A lone phenylalanine supplied the only aromatic ring in a helical site otherwise made mostly of aliphatic and charged residues. It belonged to the target, small ribosomal subunit protein bS20 from Spirochaetota, and the binder was a 122-residue nanobody.

Target sequence: MPNNLNAAKRQRQNVSRRLRNRTVKSSCKTAIKAFEVALKDNNKEVAEEKFKLSVKMLDSAAGKGIFHKNTVARKKSRMSAALAGINA

Starting nanobody: QVQLVESGGGMVQPGGSLRLSCAASGFTFSDYYMSWVRRAPGKGPEWVSTIWDKSSLTYYADSVKGRFTISRDNAKNTLYLQMNSLKPEDTALYYCARMDMAFGDPDDADYWGQGTQVTVSS

Computed backbone of the complex, before any changes:
Amino acid sequence: MPNNLNAAKRQRQNVSRRLRNRTVKSSCKTAIKAFEVALKDNNKEVAEEKFKLSVKMLDSAAGKGIFHKNTVARKKSRMSAALAGINA
Amino acid sequence: QVQLVESGGGMVQPGGSLRLSCAASGFTFSDYYMSWVRRAPGKGPEWVSTIWDKSSLTYYADSVKGRFTISRDNAKNTLYLQMNSLKPEDTALYYCARMDMAFGDPDDADYWGQGTQVTVSS
């Protein structure tokens, strides 16, 4: 059994990482939902703004290992296609 | 209690058509994005299509674009997938999934049906 200091430290770090990861995931969802609202409203300017924000947040989350790169790539591709539908 | 029940699967020849249905209950169907996800034998889940909660905005995987059509009837709490020009590669267990995001993947679904089998073979 690891000594009590090492085990307690690892447990505190694990809890902090899980909370941070959930917070980052929730923030990504919020940004993507704002983009969805702008698309539903057919508001091209806001949709472009929220797309850029969502891409930045998704790329940051992928860099932290919170989302797999392929998951982020698929989300960005779908969002880009939806934005192009407005611009067309 | 949330329930999603898929139906309409079966065996068809290549080039054939099938229409899948998903009956939803236990939640406000019109408030949720809905997806079809499929799992081919020995493979992981593959996203097929998503339809938005209160609009007809729809998105498709490249592999099914032009052949499959997702639709919904919010008055009947039912999701549909019209599958035309079916190929052997479309053989899979097809799941109806409730999504919390329009641009999610299979890991973003919070509820799944049991699936309906589609088999495309000569």

All structures and outcomes here were computed, with a prediction rather than an assay deciding each verdict. At each step a script mutated the baseline, meaning the best design so far. Numbering runs sequentially along each chain and follows no antibody scheme.

## Step 1: CDR1 and CDR3

The nanobody received p.Tyr33Lys in CDR1, with p.Ala102Val and p.Gly104Asp in CDR3. The starting design had no reliable pose, so the old residues had no assignable partners. With these mutations applied, predicted binding went down. The variant could not be placed either, leaving no contacts to explain the result, and it was dropped.

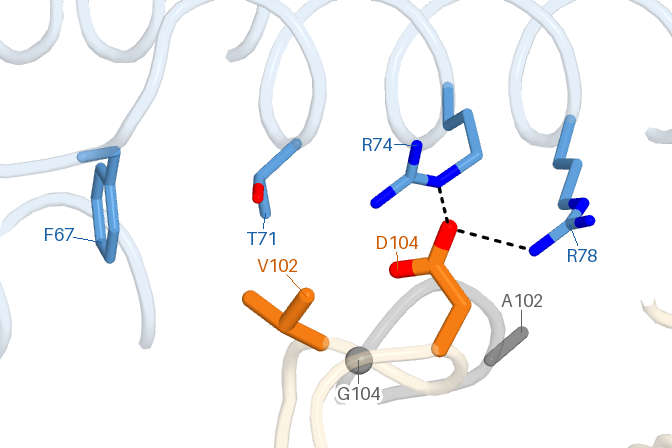
The p.Gly104Asp and p.Ala102Val sites, with the old binder laid onto the new pose, old side chains in gray, new ones in orange, and target Phe67, Thr71, Arg74 and Arg78 in blue. The close-ups each come from a single predicted structure, whose polar contacts are dashed; some don't hold up in repeat predictions, and the text doesn't count them.

## Step 2: Positions 52, 59 and 99

Next came p.Trp52Phe and p.Tyr59Leu in CDR2 and p.Met99Arg in CDR3, again on the unplaced starting design. Under these mutations the modelled interface became stronger, and the variant became the baseline.

A pose now emerged. Binder Phe52 lay against target Leu39 and Lys40, binder Leu59 covered target Ala82, and the new arginine found no consistent partner. Smaller hydrophobic side chains may have let CDR2 approach the helices more closely, though this step could not divide the credit.

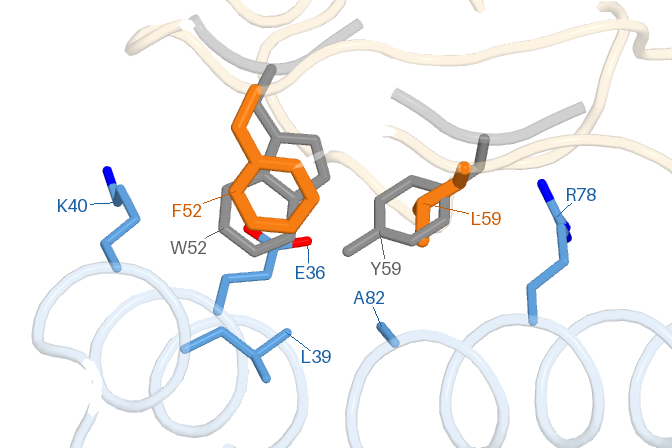
The p.Trp52Phe and p.Tyr59Leu sites with target Glu36, Leu39, Lys40, Arg78 and Ala82.

## Step 3: A hydroxyl at 103

The mutation p.Phe103Tyr altered a CDR3 ring nestled among target Ile32, Phe35, Glu36, Leu39, Arg78, Met79 and Ala82. The old residue also made backbone hydrogen bonds with target Glu36 and Lys75. The predicted interaction suffered badly, and the phenylalanine stayed. No dependable pose remained, perhaps because the hydroxyl added length and polarity inside a snug, largely greasy pocket.

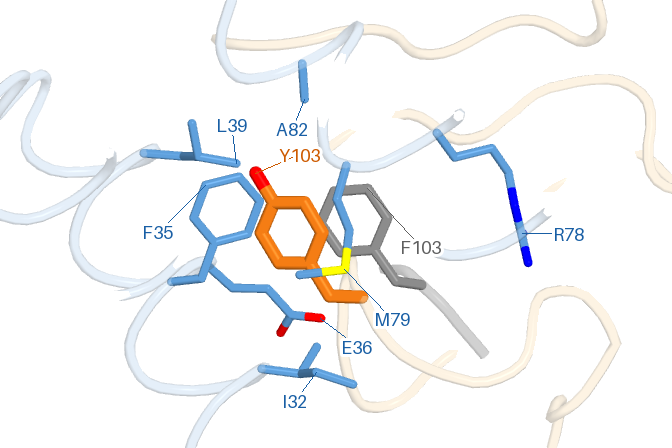
The p.Phe103Tyr variant laid onto the baseline pose, among target Ile32, Phe35, Leu39 and Met79.

## Step 4: Positions 100, 102 and 104

This step combined p.Asp100Asn, p.Ala102Ile and p.Gly104Arg in CDR3. The aspartate had grazed target Lys33, the alanine had rested on target Glu36 with a backbone hydrogen bond, and the glycine had brushed target Lys75 and Arg78. The variant ranked far below the baseline in predicted binding and was discarded. Its pose was unresolved. Crowding, or an arginine facing basic residues, could have been responsible.

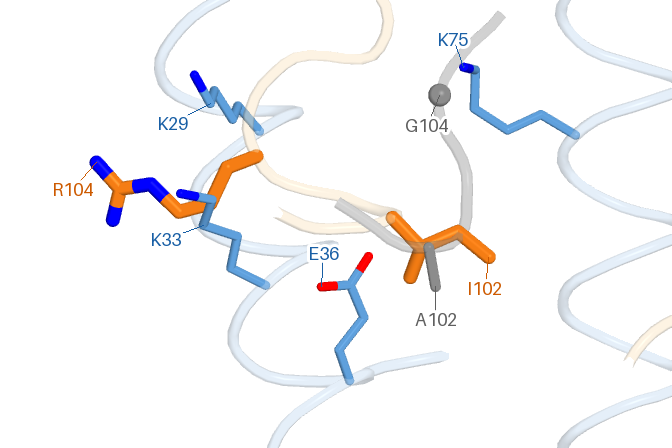
The p.Ala102Ile and p.Gly104Arg sites overlaid on the baseline pose, with target Lys29, Lys33, Glu36 and Lys75.

## Step 5: Two tryptophans

With p.Leu57Trp and p.Asp100Trp, indoles replaced a CDR2 leucine lying against target Leu39 and the aspartate skimming target Lys33. The nanobody was predicted to be much less able to bind, and neither mutation was kept. It had no settled pose, and either ring might have been too bulky.

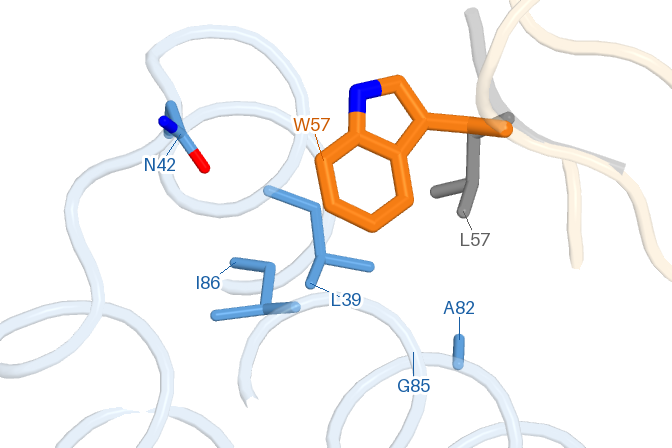
The p.Leu57Trp site with target Leu39, Asn42, Ala82, Gly85 and Ile86.

## Step 6: Tyrosine at 59

On its own, p.Leu59Tyr restored the starting residue where leucine had covered target Ala82. Computed binding went down sharply, so leucine remained. The pose was lost too. This reversion isolated one part of step 2 and showed that the leucine mattered in this baseline, probably because a compact aliphatic group fitted over the alanine's methyl better than a long phenol did.

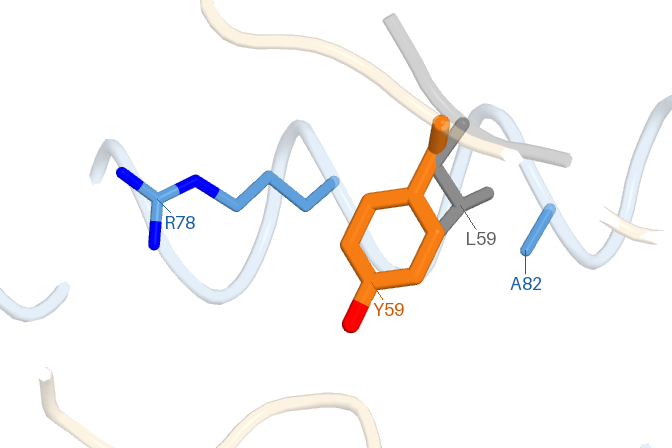
The p.Leu59Tyr site beside target Arg78 and Ala82.

## Step 7: Positions 52 and 99

Here p.Phe52Trp enlarged the ring that met target Leu39 and Lys40, while p.Arg99Thr replaced an arginine with no regular partner. The predicted interface became weaker, and the baseline held. The variant could not be placed with confidence. Position 52 was the likelier cause because it touched the target, but an indirect effect of position 99 on CDR3 remained possible.

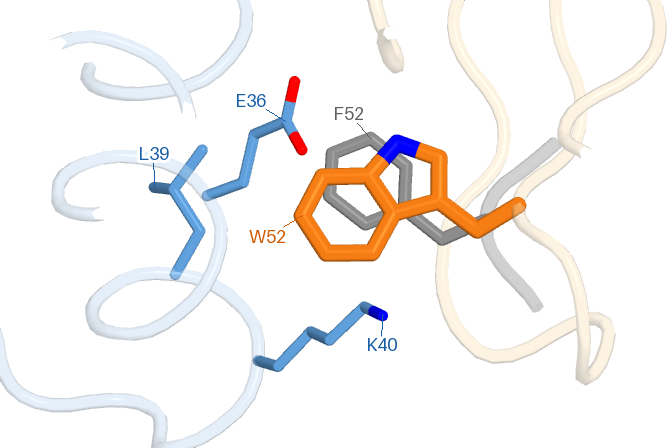
The p.Phe52Trp site beside target Glu36, Leu39 and Lys40.

## Step 8: An amide at 103

The mutation p.Phe103Asn put a small polar group where the ring had sat among target Ile32, Phe35, Met79 and their neighbours. The computed interaction suffered heavily, and the variant was set aside. No clear pose survived, presumably because an amide could neither fill the pocket nor repay the cost of shedding its water.

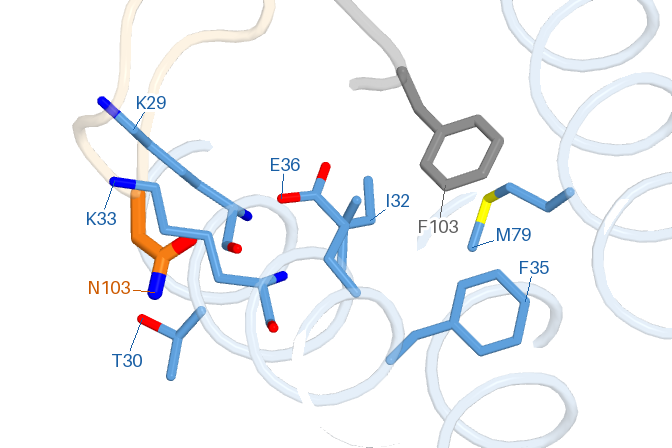
The p.Phe103Asn variant on the baseline pose, near target Ile32, Lys33, Phe35, Glu36 and Met79.

## Step 9: Positions 55, 59 and 104

This variant carried p.Ser55Gly, p.Leu59Tyr and p.Gly104Leu. The CDR2 serine had made no lasting contact, the leucine had met target Ala82, and the glycine had lightly touched target Lys75 and Arg78. As a predicted binder it ranked far below the baseline and went no further. It lacked a reliable pose. The tyrosine alone had cost heavily in step 6, so little could be inferred about its companions.

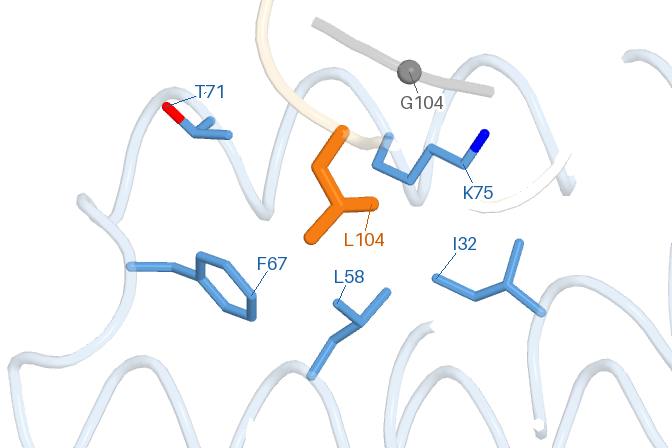
The p.Gly104Leu site with target Ile32, Leu58, Phe67, Thr71 and Lys75.

## Step 10: Tryptophan at 59

With p.Leu59Trp, the largest side chain replaced the leucine over target Ala82. This was predicted to leave the nanobody far less able to bind, and it was not retained. The pose again became uncertain. Taken with the tyrosine result, this suggested too little room for a large aromatic ring.

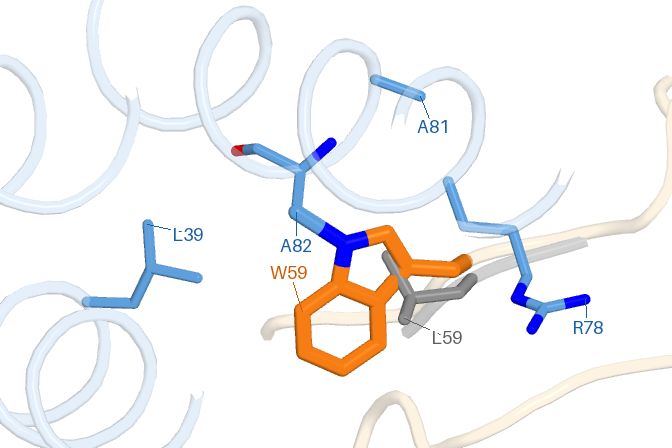
The p.Leu59Trp site with target Leu39, Arg78, Ala81 and Ala82.

## Step 11: An imidazole at 103

The mutation p.Phe103His kept a flat ring at the position enclosed by target Ile32, Phe35, Leu39 and Met79. Once it was applied, predicted binding fell steeply, and the baseline stood. There was no trustworthy pose to inspect. Aromaticity alone was apparently insufficient, histidine being smaller and much more polar than phenylalanine.

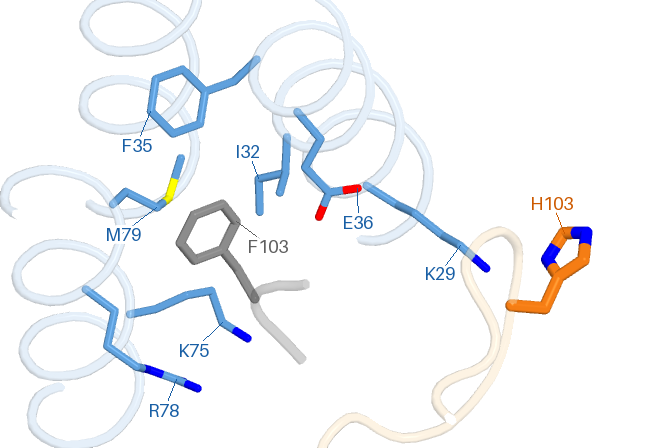
The p.Phe103His variant laid onto the baseline pose, with target Ile32, Phe35, Glu36, Arg78 and Met79.

## Step 12: Valine at 104

Alone, p.Gly104Val added a branched side chain where glycine had only brushed target Lys75 and Arg78. The modelled interface became much weaker, so glycine stayed. The variant had no firm pose. Such faint contacts hardly explained the loss, but the loop may have needed the clearance or the backbone angles that glycine allows.

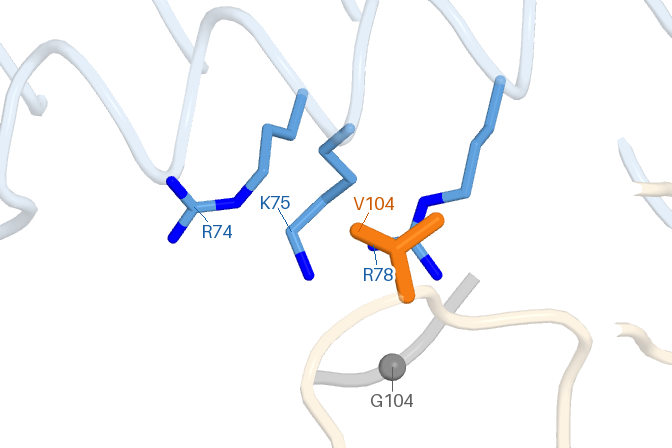
The p.Gly104Val variant overlaid on the baseline pose, near target Arg74, Lys75 and Arg78.

## Step 13: An indole at 103

Next, p.Phe103Trp enlarged the ring held between target Phe35 and Leu39 on one side and target Met79 and Ala82 on the other. The predicted interaction suffered greatly, and the mutation was rejected. With no convincing pose for this variant either, the pocket seemed selective for size and shape as well as for hydrophobicity.

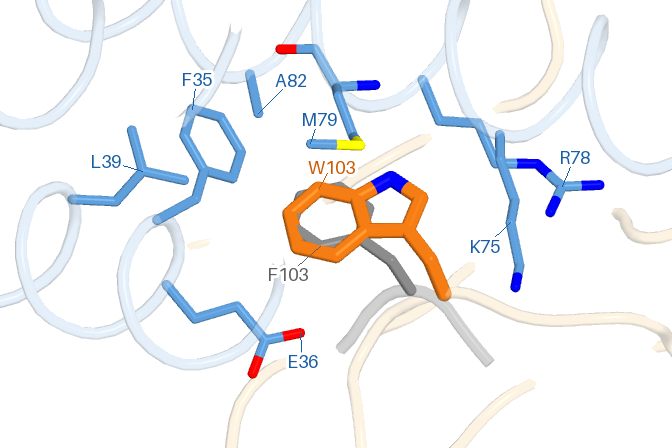
The p.Phe103Trp site among target Phe35, Glu36, Leu39, Arg78, Met79 and Ala82.

## Step 14: Positions 52 and 59

Together, p.Phe52Trp and p.Leu59Tyr restored the original CDR2, replacing the phenylalanine on target Leu39 and Lys40 and the leucine on target Ala82. The variant ranked below the baseline in predicted binding and was dropped. It could not be placed, so binder Arg99, its only difference from the start, was not enough to establish the pose. The loss was milder than with p.Leu59Tyr alone, which the contacts did not explain.

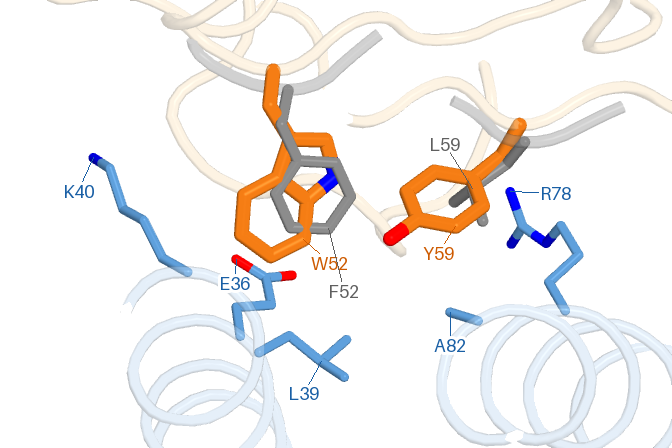
The p.Phe52Trp and p.Leu59Tyr sites with target Glu36, Leu39, Lys40, Arg78 and Ala82.

## Step 15: Phenylalanine at 104

The mutation p.Gly104Phe placed a ring where glycine had skimmed target Lys75 and Arg78. The resulting nanobody was computed to be far less able to bind, and the baseline was unchanged. Its placement was uncertain, as with valine. That two such different shapes fared alike suggested that losing the glycine was itself the problem.

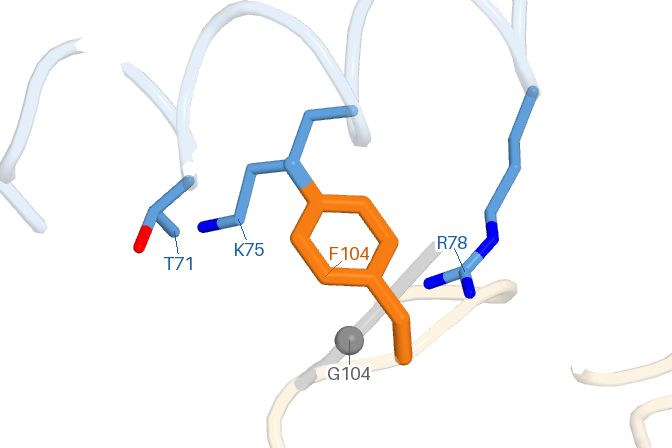
The p.Gly104Phe site beside target Thr71, Lys75 and Arg78.

## Step 16: Positions 101 and 105

In CDR3, p.Met101Ser shortened a side chain lying across target Lys29, Ile32 and Lys33, and p.Asp105Gly removed a salt bridge to target Lys75. With both applied, predicted binding went up, and the pair entered the baseline.

Binder Ser101 only grazed target Lys33 and Glu36, as binder Gly105 did target Arg78. Binder Phe103 also lost its backbone hydrogen bonds with target Glu36 and Lys75. In exchange, binder Leu57 reached target Ile86, binder Leu59 reached target Ala81, and binder Asp100 gained a backbone hydrogen bond with target Lys33. A slimmer, more flexible CDR3 may have let CDR2 settle further onto the helices, although neither mutation was tested alone.

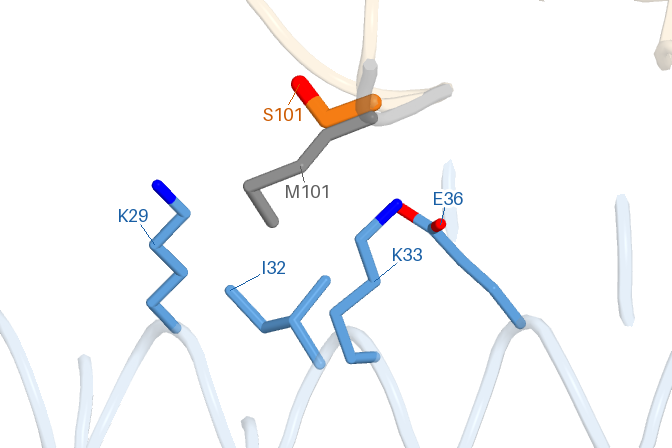
The p.Met101Ser site with target Lys29, Ile32, Lys33 and Glu36.

## Step 17: Positions 59, 101 and 103

This step joined p.Leu59Thr, p.Ser101Asp and p.Phe103Trp. The leucine had covered target Ala81 and Ala82, the serine had brushed target Lys33 and Glu36, and the phenylalanine had filled the pocket by target Phe35 and Met79. The predicted interface became far weaker, and none was kept. No pose was secure. The tryptophan, already costly in step 13, could have accounted for this by itself.

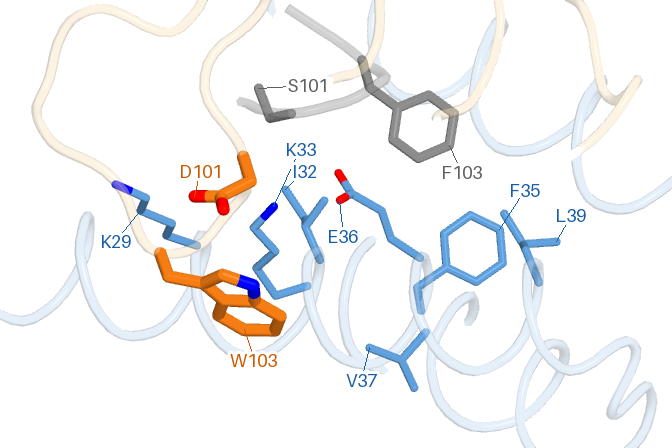
The p.Phe103Trp and p.Ser101Asp sites laid onto the baseline pose, with target Lys29, Ile32, Lys33, Phe35 and Glu36.

## Step 18: Alanine at 106

The mutation p.Pro106Ala replaced a CDR3 proline that had no persistent contact with the target. The modelled interaction benefited, and the alanine was carried forward. It made no regular contact either, but target Arg78 gained packing from binder Leu59 and a backbone hydrogen bond with binder Phe103. Releasing proline's restraint on the backbone probably allowed the loop to adjust.

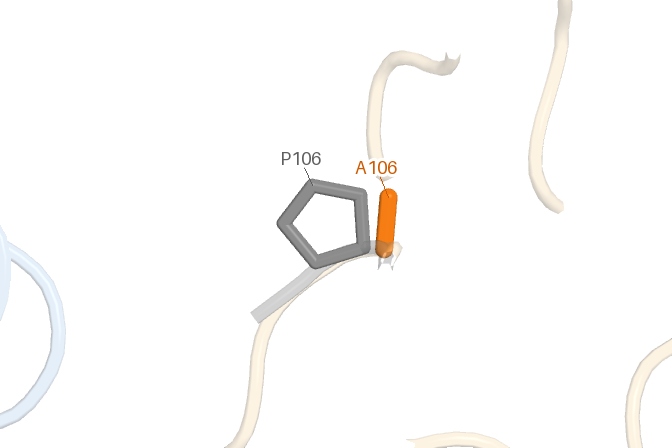
The p.Pro106Ala site, with no target residue near enough to be drawn.

## Step 19: Positions 53 and 103

Here p.Asp53Leu replaced a CDR2 aspartate that lay against target Lys40 and formed a salt bridge with it, while p.Phe103Tyr altered the ring among target Ile32, Phe35, Met79 and Ala82. The variant ranked far below the baseline in predicted binding and was discarded. It had no reliable pose. Since the tyrosine alone had caused a large loss in step 3, the salt bridge's worth remained unknown.

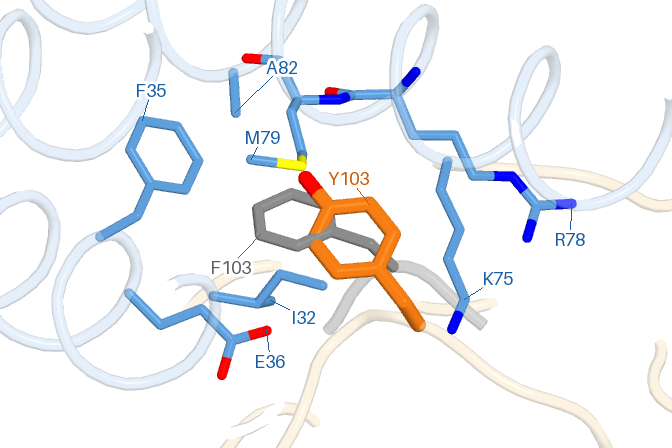
The p.Phe103Tyr site with target Ile32, Phe35, Glu36, Lys75, Arg78, Met79 and Ala82.

## The resulting design

The best design was that of step 18, carrying p.Trp52Phe, p.Tyr59Leu, p.Met99Arg, p.Met101Ser, p.Asp105Gly and p.Pro106Ala. It ranked far above the start in predicted binding, and its interface was modelled with moderate confidence.

Final nanobody: QVQLVESGGGMVQPGGSLRLSCAASGFTFSDYYMSWVRRAPGKGPEWVSTIFDKSSLTLYADSVKGRFTISRDNAKNTLYLQMNSLKPEDTALYYCARRDSAFGGADDADYWGQGTQVTVSS

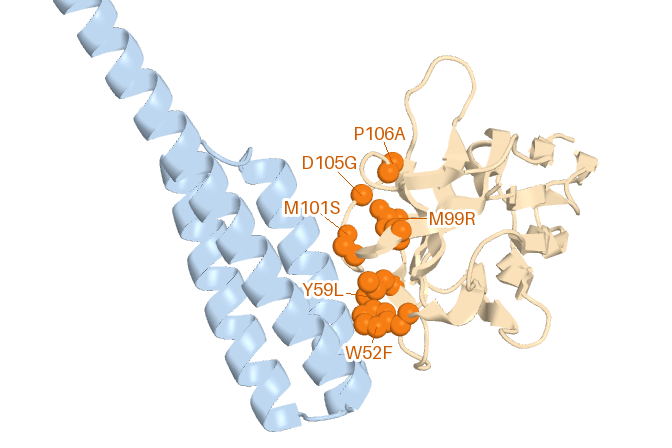
The whole final complex, with the target in pale blue, the binder in pale orange, and side chains that differ from the start as orange spheres.

## What this target wanted

Above all, the predictions favored phenylalanine at binder position 103, seated among target Ile32, Phe35, Met79 and Ala82 and flanked by target Glu36, Lys75 and Arg78. Tyrosine, tryptophan, histidine and asparagine each cost heavily there.

In CDR2 they favored moderately sized hydrophobic residues: binder Phe52 on target Leu39 and Lys40, binder Leu57 on target Leu39, Gly85 and Ile86, and binder Leu59 on target Arg78, Ala81 and Ala82. Of these, only position 59 was tested alone. The binder's framework Trp47 added packing against target Arg78.

Polar contacts surrounded this core, though no single mutation tested them. Binder Tyr33 hydrogen-bonded to target Glu36 and Lys40, and binder Asp53 paired with the same lysine. Binder Asp100 and Ala102 made backbone hydrogen bonds with target Lys33 and Glu36, respectively.

Around the central phenylalanine, the predictions favored a CDR3 of small residues, namely Ser101, Ala102, Gly104, Gly105 and Ala106, even at the price of a salt bridge. They argued against large aromatics at binder position 59, added bulk at 104, proline at 106, and every replacement tried for Phe103.